Researcher: The target is a cyclophilin-like domain-containing protein from Betaproteobacteria: MKIRSVAAAALCMNLMHAYAVPPVAAAGPNANTAGERRIWMAVGERRFSITLADNQAARAFAAHLPLTLDMPDLNGNEKHAKLPKALPTKDSQPGTIRVGDLMLWRVDTLVVFYLTFDSPYLYTRLGRIDEPASLPDVLGRGQARIVFTRE

The starting design is a 92-residue minibinder: MTPEERAERRRRVRREMRRLARRGFRRLRRALQRGDDPQAVVDEVEPELEAAMEESPSAENQARLSSILLLLDRWAATGDPDEEELERILSA

Here is the predicted structure of the unmutated complex.
Amino acid sequence: MKIRSVAAAALCMNLMHAYAVPPVAAAGPNANTAGERRIWMAVGERRFSITLADNQAARAFAAHLPLTLDMPDLNGNEKHAKLPKALPTKDSQPGTIRVGDLMLWRVDTLVVFYLTFDSPYLYTRLGRIDEPASLPDVLGRGQARIVFTRE
Amino acid sequence: MTPEERAERRRRVRREMRRLARRGFRRLRRALQRGDDPQAVVDEVEPELEAAMEESPSAENQARLSSILLLLDRWAATGDPDEEELERILSA
């Protein structure tokens, strides 16, 4: 058992002495867990967690979940799809795109990057897949159906 | 309509979308060279590609449409159109 796993278990123990007490998910305002910015994506049977950026675009994206998107490939390094609603933007130049980055192109195009490369383009950052190493193999080079959920 | 006629229409639409994409690329490159507005070119090309796709609106042609439009829009934004990138997309 890893030391960090023990710390997580200790956190669970703090919650478990109410047993069925949710770990304050149903509790009132909780600054320590306020705005947990975790969402999920599924590709077939594989599931990935995503940490959302702390911005208005990412919050708006999350508010529209769940979404199922058929995402065509471009350039062998990204999947893209138009969102059903435009999001607010705050474009910046990332310089280097990293595998697992989620970005918004313009106001309505979701992009999931699955390789690392230098990019000249402006994007609004939405988030990043937490453990993205298998993403290239899981997504493949064709169109991918991706399901985004808050849970 | 027969399966063969449907398949022929899909092939014809795919060829037409490639032709329009190449023409759109050349128009975009020409506009950038002249200092004309590249977004105006994208705005003209988009409905042409959409109309071609609508003759055979398969999921594959819709995906092809969205990828071509995204590429044109990015080149308009950077001012640096890349013909090799276009041909890779069209040959995929």
């Amino acid at each position: 058992m890893k030391i960090r796993s023990v710390a997580a278990a200790a956190l669970c123990m703090n919650l478990m002495h109410a047993y069925a007490v949710p770990p304050v998910a149903a509790a009132g305002p909780n600054a320590n867990t306020a705005g947990e910015r975790r969402i999920w994506m599924a590709v077939g049977e594989r599931r990935f967690s995503i940490t959302l950026a702390d911005n208005q675009a990412a919050r708006a994206f999350a508010a529209h979940l769940p979404l199922t998107l058929d995402m065509p490939d471009l350039n062998g390094n990204e999947k893209h799809a138009k969102l059903p609603k435009a999001l607010p933007t705050k474009d910046s130049q990332p310089g280097t795109i990293r595998v697992g980055d989620l970005m918004l192109w313009r106001v309505d195009t979701l992009v999931v990057f699955y390789l690392t490369f230098d990019s000249p383009y402006l994007y609004t950052r939405l988030g990043r897949i937490d453990e993205p190493a298998s993403l290239p193999d899981v997504l493949g080079r064709g169109q991918a159906r991706i399901v985004f959920t808050r849970e | 309509m027969t399966p063969e006629e449907r398949a022929e229409r899909r092939r014809r639409v795919r060829r037409e979308m490639r032709r329009l994409a190449r023409r759109g690329f050349r128009r975009l490159r020409r506009a950038l060279q002249r200092g004309d507005d590249p977004q105006a070119v994208v705005d003209e090309v988009e409905p042409e590609l959409e109309a071609a796709m609508e003759e055979s609106p398969s999921a594959e042609n819709q995906a092809r449409l969205s990828s071509i439009l995204l590429l044109l829009d990015r080149w308009a934004a950077t001012g640096d159109p890349d013909e090799e990138e276009l041909e890779r997309i069209l040959s995929a």

Where do they meet?

Modeller: The binder's third and fourth helices lie against target strands carrying E78, H80 and W105, and loops carrying P72 to N75, R106, Y121 and Y123. The site mixes aromatic and aliphatic surfaces with charged and polar groups. All structures and outcomes here are computed predictions, untested by experiment.

Researcher: Take the best design so far as each mutant's parent. What happens with A63R and E85G? Binder A63 rests on target P72, while binder E85 touches and hydrogen-bonds to target N75.

Modeller: Predicted binding is greatly reduced, and no reliable pose emerges. Arginine may crowd P72, and glycine may cost the N75 contact and loosen helix 4, but their effects cannot be separated.

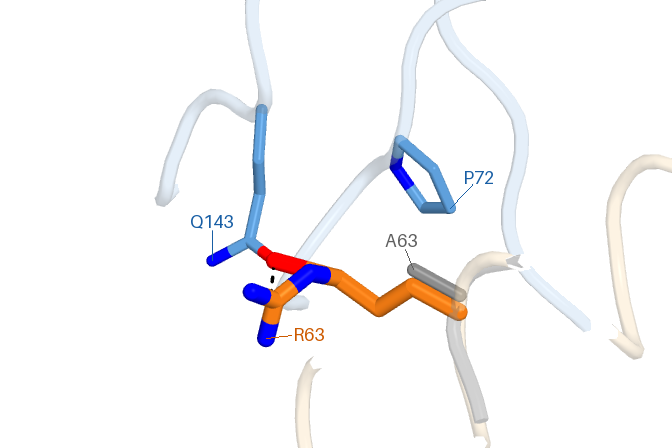
A63R beside target P72 and Q143, with the old side chain gray, the new one orange and target residues blue. Each close-up shows one of several predicted models, with close polar atoms joined by dashes; the description keeps to bonds found in a majority of the models.

Researcher: And D73W with T78W? Binder D73 lies against target W105, hydrogen-bonds to it and forms a salt bridge with R106. Binder T78 touches target Y121.

Modeller: Predicted affinity is lower. Binder W73 contacts target W105 and R106, and W78 spreads over target P120, Y121 and L122. The added surface probably fails to repay the aspartate's lost polar bonds.

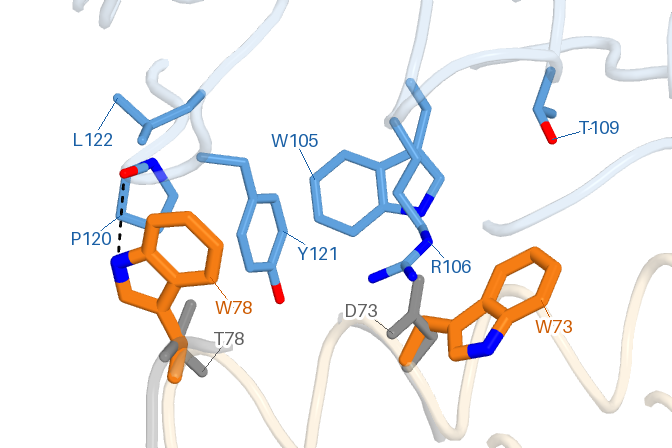
D73W and T78W with target W105, R106 and Y121.

Researcher: What about L70W with D73F? Binder L70 sits among target L74, H80 and W105, near binder D73's bonds to W105 and R106.

Modeller: Predicted binding falls steeply, leaving the binder's placement uncertain. Tryptophan may be too large for the leucine's space, and phenylalanine cannot form a salt bridge. Either could be responsible.

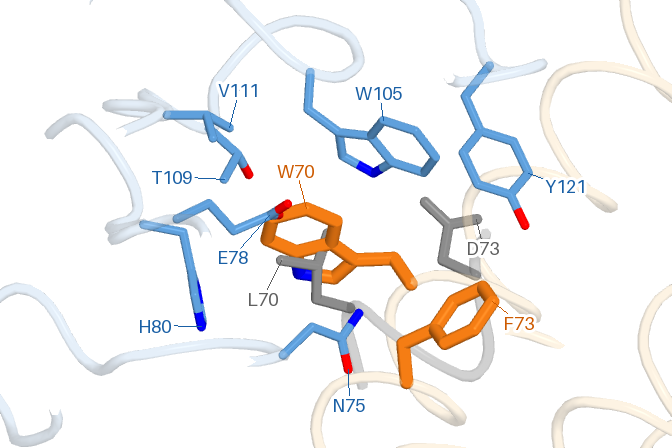
L70W and D73F with target E78, H80 and W105.

Researcher: R74E alone? Binder R74 forms a salt bridge with target E78, hydrogen-bonds to Y123 and lies against W105 and Y121.

Modeller: This mutant has far lower predicted affinity and no dependable pose. The likely reason is charge reversal, which turns attraction to target E78 into repulsion.

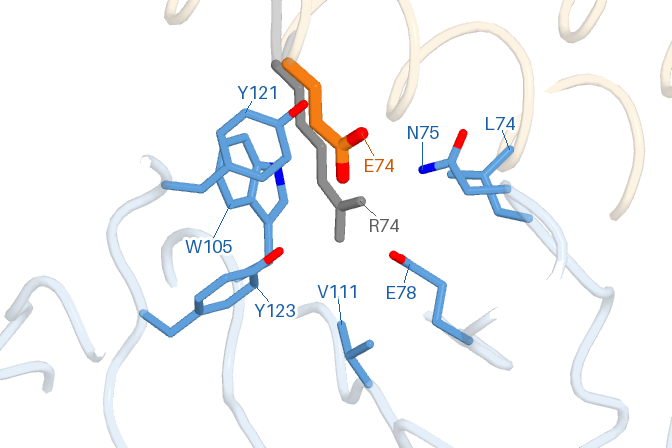
R74E among target E78, W105, Y121 and Y123.

Researcher: How about S66F with E85Q? Binder S66 only grazes target P72 and H80, and binder E85 bonds to and rests on target N75.

Modeller: Predicted binding is reduced. The phenylalanine reaches target H80, A81, K82 and T109, while the glutamine keeps a hydrogen bond to N75 but loses the packing. Touching more of the target does not ensure a gain.

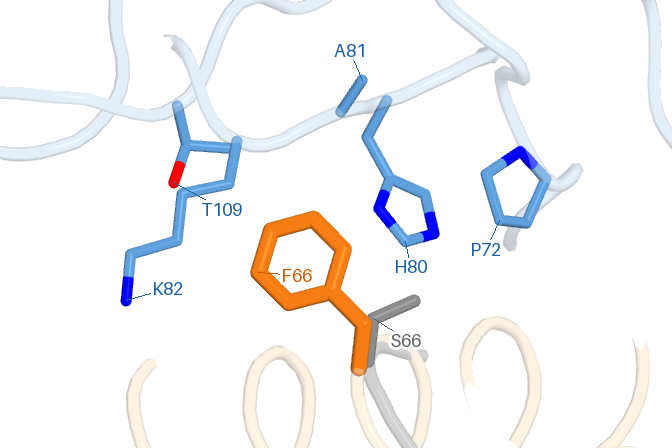
S66F beside target H80, A81, K82 and T109.

Researcher: What does N61H do? Binder N61, in helix 3, makes no lasting contact with the target.

Modeller: Predicted binding is improved, so this mutant becomes the parent. The histidine makes no lasting contact either, so the contacts do not explain the gain.

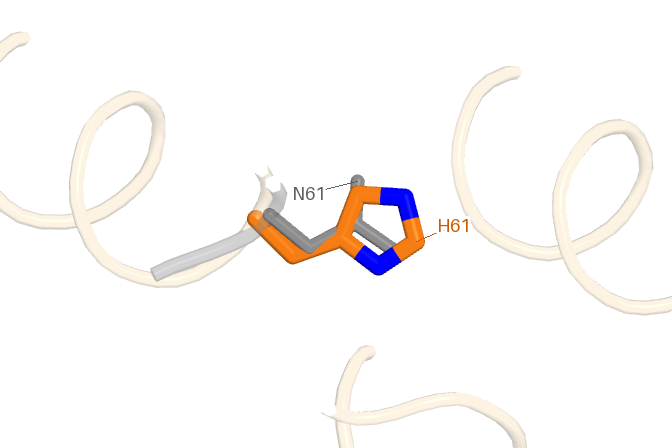
N61H, with the old binder laid onto the new pose and no target residue near enough to draw.

Researcher: And S67M? Binder S67 hydrogen-bonds to target H80 and to the backbone of target D73.

Modeller: Predicted affinity drops. Methionine leans on target D73 but makes neither bond, although binder S66 picks up one to H80. A small polar side chain seems to suit this spot better.

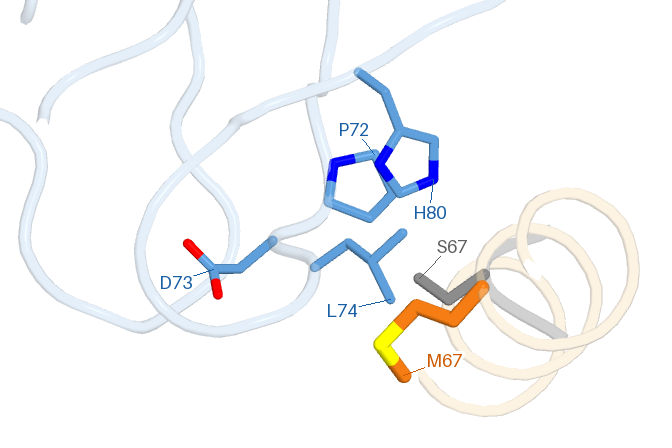
S67M with target P72, D73, L74 and H80.

Researcher: What about D36E, at a binder loop position that does not engage the target?

Modeller: Predicted binding is essentially unchanged, and the parent keeps D36. Glutamate also stays clear of the target and preserves the charge, which probably explains the indifference.

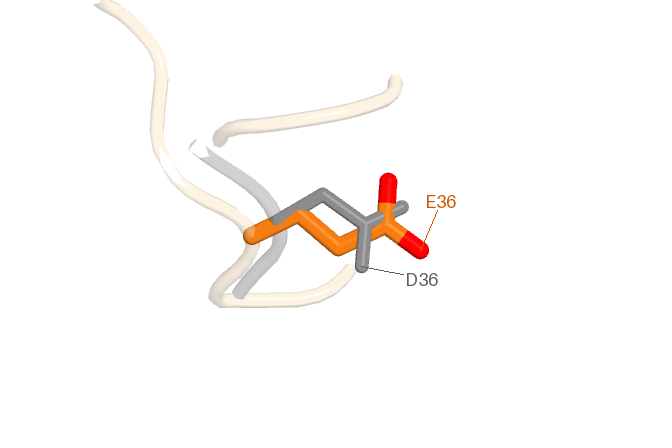
D36E, with no target residue near enough to draw.

Researcher: R74V? That replaces the binder arginine touching target E78, W105, Y121 and Y123.

Modeller: Predicted affinity is much lower, with no trustworthy pose. Valine is uncharged, so repulsion is not needed for a large loss here. The arginine's own reach and polar bonds appear to matter.

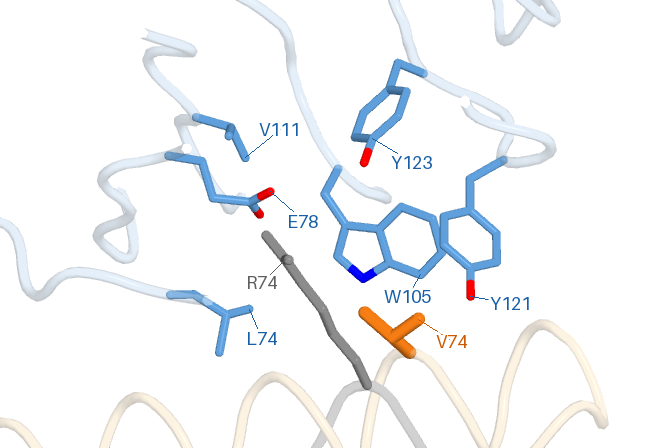
R74V among target E78, W105, Y121 and Y123.

Researcher: And R74I with R88S? Binder R74 has those same partners, while binder R88 just brushes target N75.

Modeller: Predicted binding is sharply reduced. Isoleucine still touches target W105 and Y121 but cannot bond to E78 or Y123, and the serine has no stable contact. The binder shifts, and its D73 stops packing against W105. Together with the single substitutions, this suggests hydrophobic contact cannot stand in for arginine's charged tip.

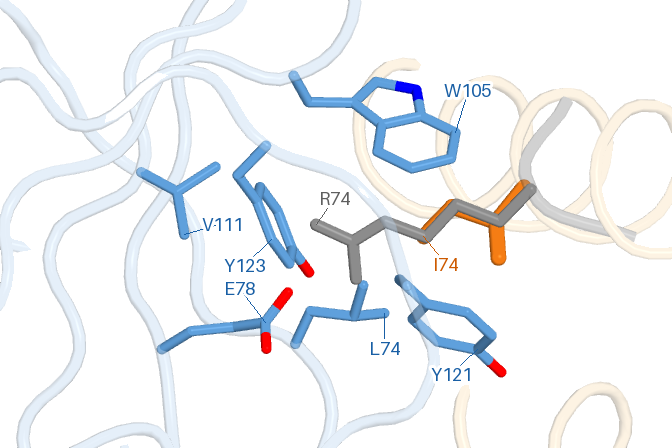
R74I with target E78, W105, Y121 and Y123.

Researcher: How does Q39A with D73L fare? Binder Q39 skims target R106, and binder D73 bonds to W105 and R106.

Modeller: There is a large fall in predicted affinity. The alanine is out of contact, and the leucine touches R106 without pairing with its charge. Binder A77 also leaves target W105, and binder E85 loses its bond to N75. Removing the aspartate is the likelier cause, though it is not isolated.

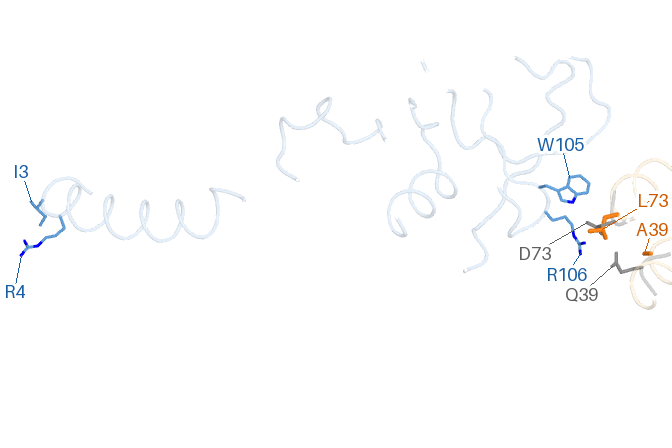
Q39A and D73L with target W105 and R106.

Researcher: Suppose D73L comes with L71Y instead. Binder L71 rests against target L74.

Modeller: Predicted binding is again far weaker, and the binder has no clear placement. A bulky tyrosine may fit poorly against L74, on top of the loss of the aspartate's bonds.

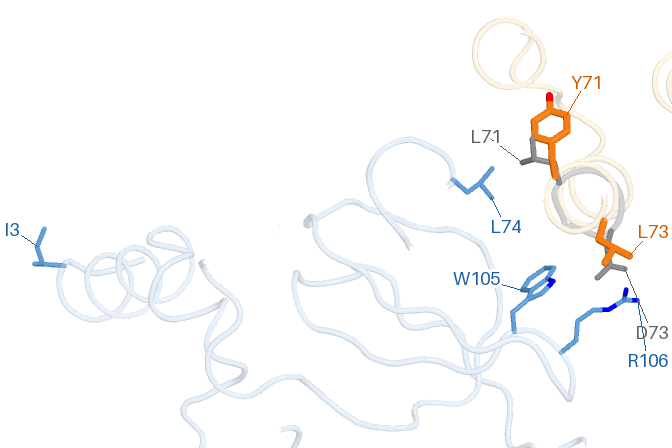
L71Y and D73L with target L74, W105 and R106.

Researcher: What of Q62M with D73Q? Binder Q62 has no regular target partner, while binder D73 has W105 and R106.

Modeller: Predicted affinity is far below the parent's. Methionine finds no partner. Glutamine keeps the hydrogen bond to W105 and touches both target residues, but forms no salt bridge. The pose moves, and binder E85 and I89 lose their packing against target N75 and L74, respectively. This hints that the negative charge matters beyond the hydrogen bond.

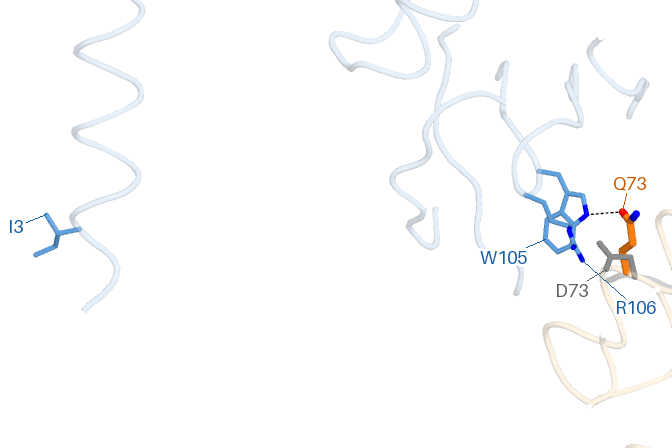
D73Q beside target I3, W105 and R106.

Researcher: And R34E with W75F? Binder R34, in helix 1, is off the interface, and binder W75 lightly touches target Y121.

Modeller: Predicted affinity is higher, and both substitutions join N61H in the parent. Neither new residue holds a target contact, but others rearrange. Binder D82 gains a hydrogen bond to target N75, while binder E85 moves its bond to the N75 backbone and settles against target L74. Binder I89 leaves L74, and S67 loses its bond to the target backbone. The benefit may be indirect, and neither substitution can be credited alone.

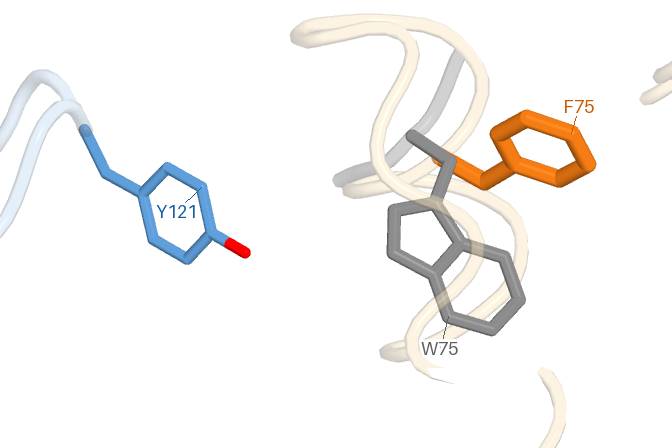
W75F beside target Y121.

Researcher: On this parent, what about D73L with T78V? Binder D73 still bonds to target W105 and R106, and binder T78 touches target Y121.

Modeller: Predicted binding is reduced. Valine keeps the Y121 contact, but leucine merely rests on R106, and binder A77 comes off W105. The missing polar bonds are again a plausible cause.

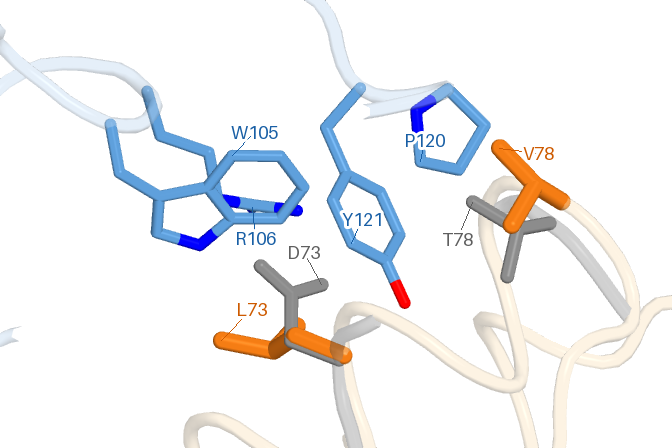
D73L and T78V with target W105, R106, P120 and Y121.

Researcher: D73M with E85Y? Binder D73 has those same bonds. Binder E85 touches target L74 and N75, bonds to the N75 backbone and lies near the like charge of target D73.

Modeller: Predicted affinity drops greatly, with no convincing pose. Any relief from repulsion seems outweighed, perhaps by the lost salt bridge or the tyrosine's bulk.

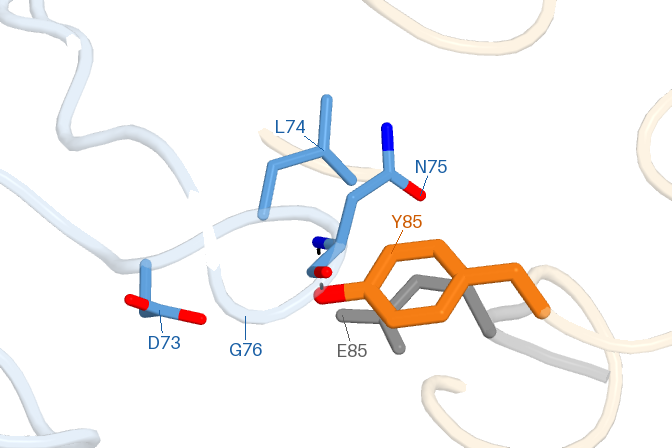
E85Y beside target D73, L74, N75 and G76.

Researcher: And L71F, at the binder leucine that meets target L74?

Modeller: Predicted binding is strongly reduced. Phenylalanine holds no contact with the target, and binder D82 loses its bond to N75, although binder S67 regains its backbone bond and I89 returns to target L74. Leucine's branched shape probably fits where a flat ring does not.

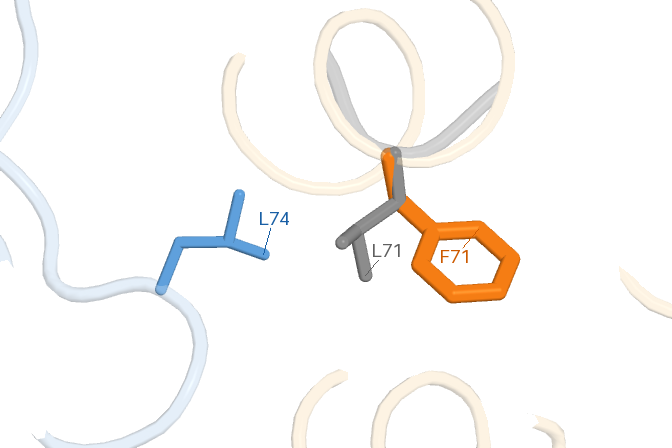
L71F near target L74, with the old binder laid onto the new pose.

Researcher: Which design is best overall?

Modeller: The one carrying R34E, N61H and W75F. Its interface is confidently modelled, and its predicted binding is greatly improved over the start: MTPEERAERRRRVRREMRRLARRGFRRLRRALQEGDDPQAVVDEVEPELEAAMEESPSAEHQARLSSILLLLDRFAATGDPDEEELERILSA

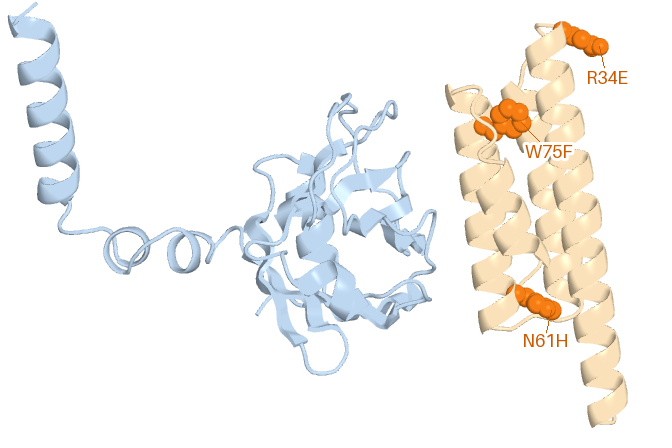
The final complex, with the target pale blue, the binder pale orange and side chains that differ from the start as orange spheres.

Researcher: What does this target want from a binder?

Modeller: The predictions favor a helix that covers target W105 and pairs with the charges nearby. The clearest case is arginine at binder position 74, reaching target E78 and Y123. Aspartate at binder position 73, bonding to target W105 and R106, also looks important, although every replacement came with a second substitution.

Around these, they favor leucine at binder position 71 against target L74, and a small hydrogen-bonding residue at 67 facing target H80. The best design also keeps binder L70, A63, A77 and T78 for packing, and D82 and E85 for bonds to target N75, though none of these was varied alone.

The predictions argue against removing either salt bridge or putting larger side chains at close contacts, even when they touch more surface. The gains come from positions without lasting target contacts, so it is worth preserving the central interface and exploring the residues outside it.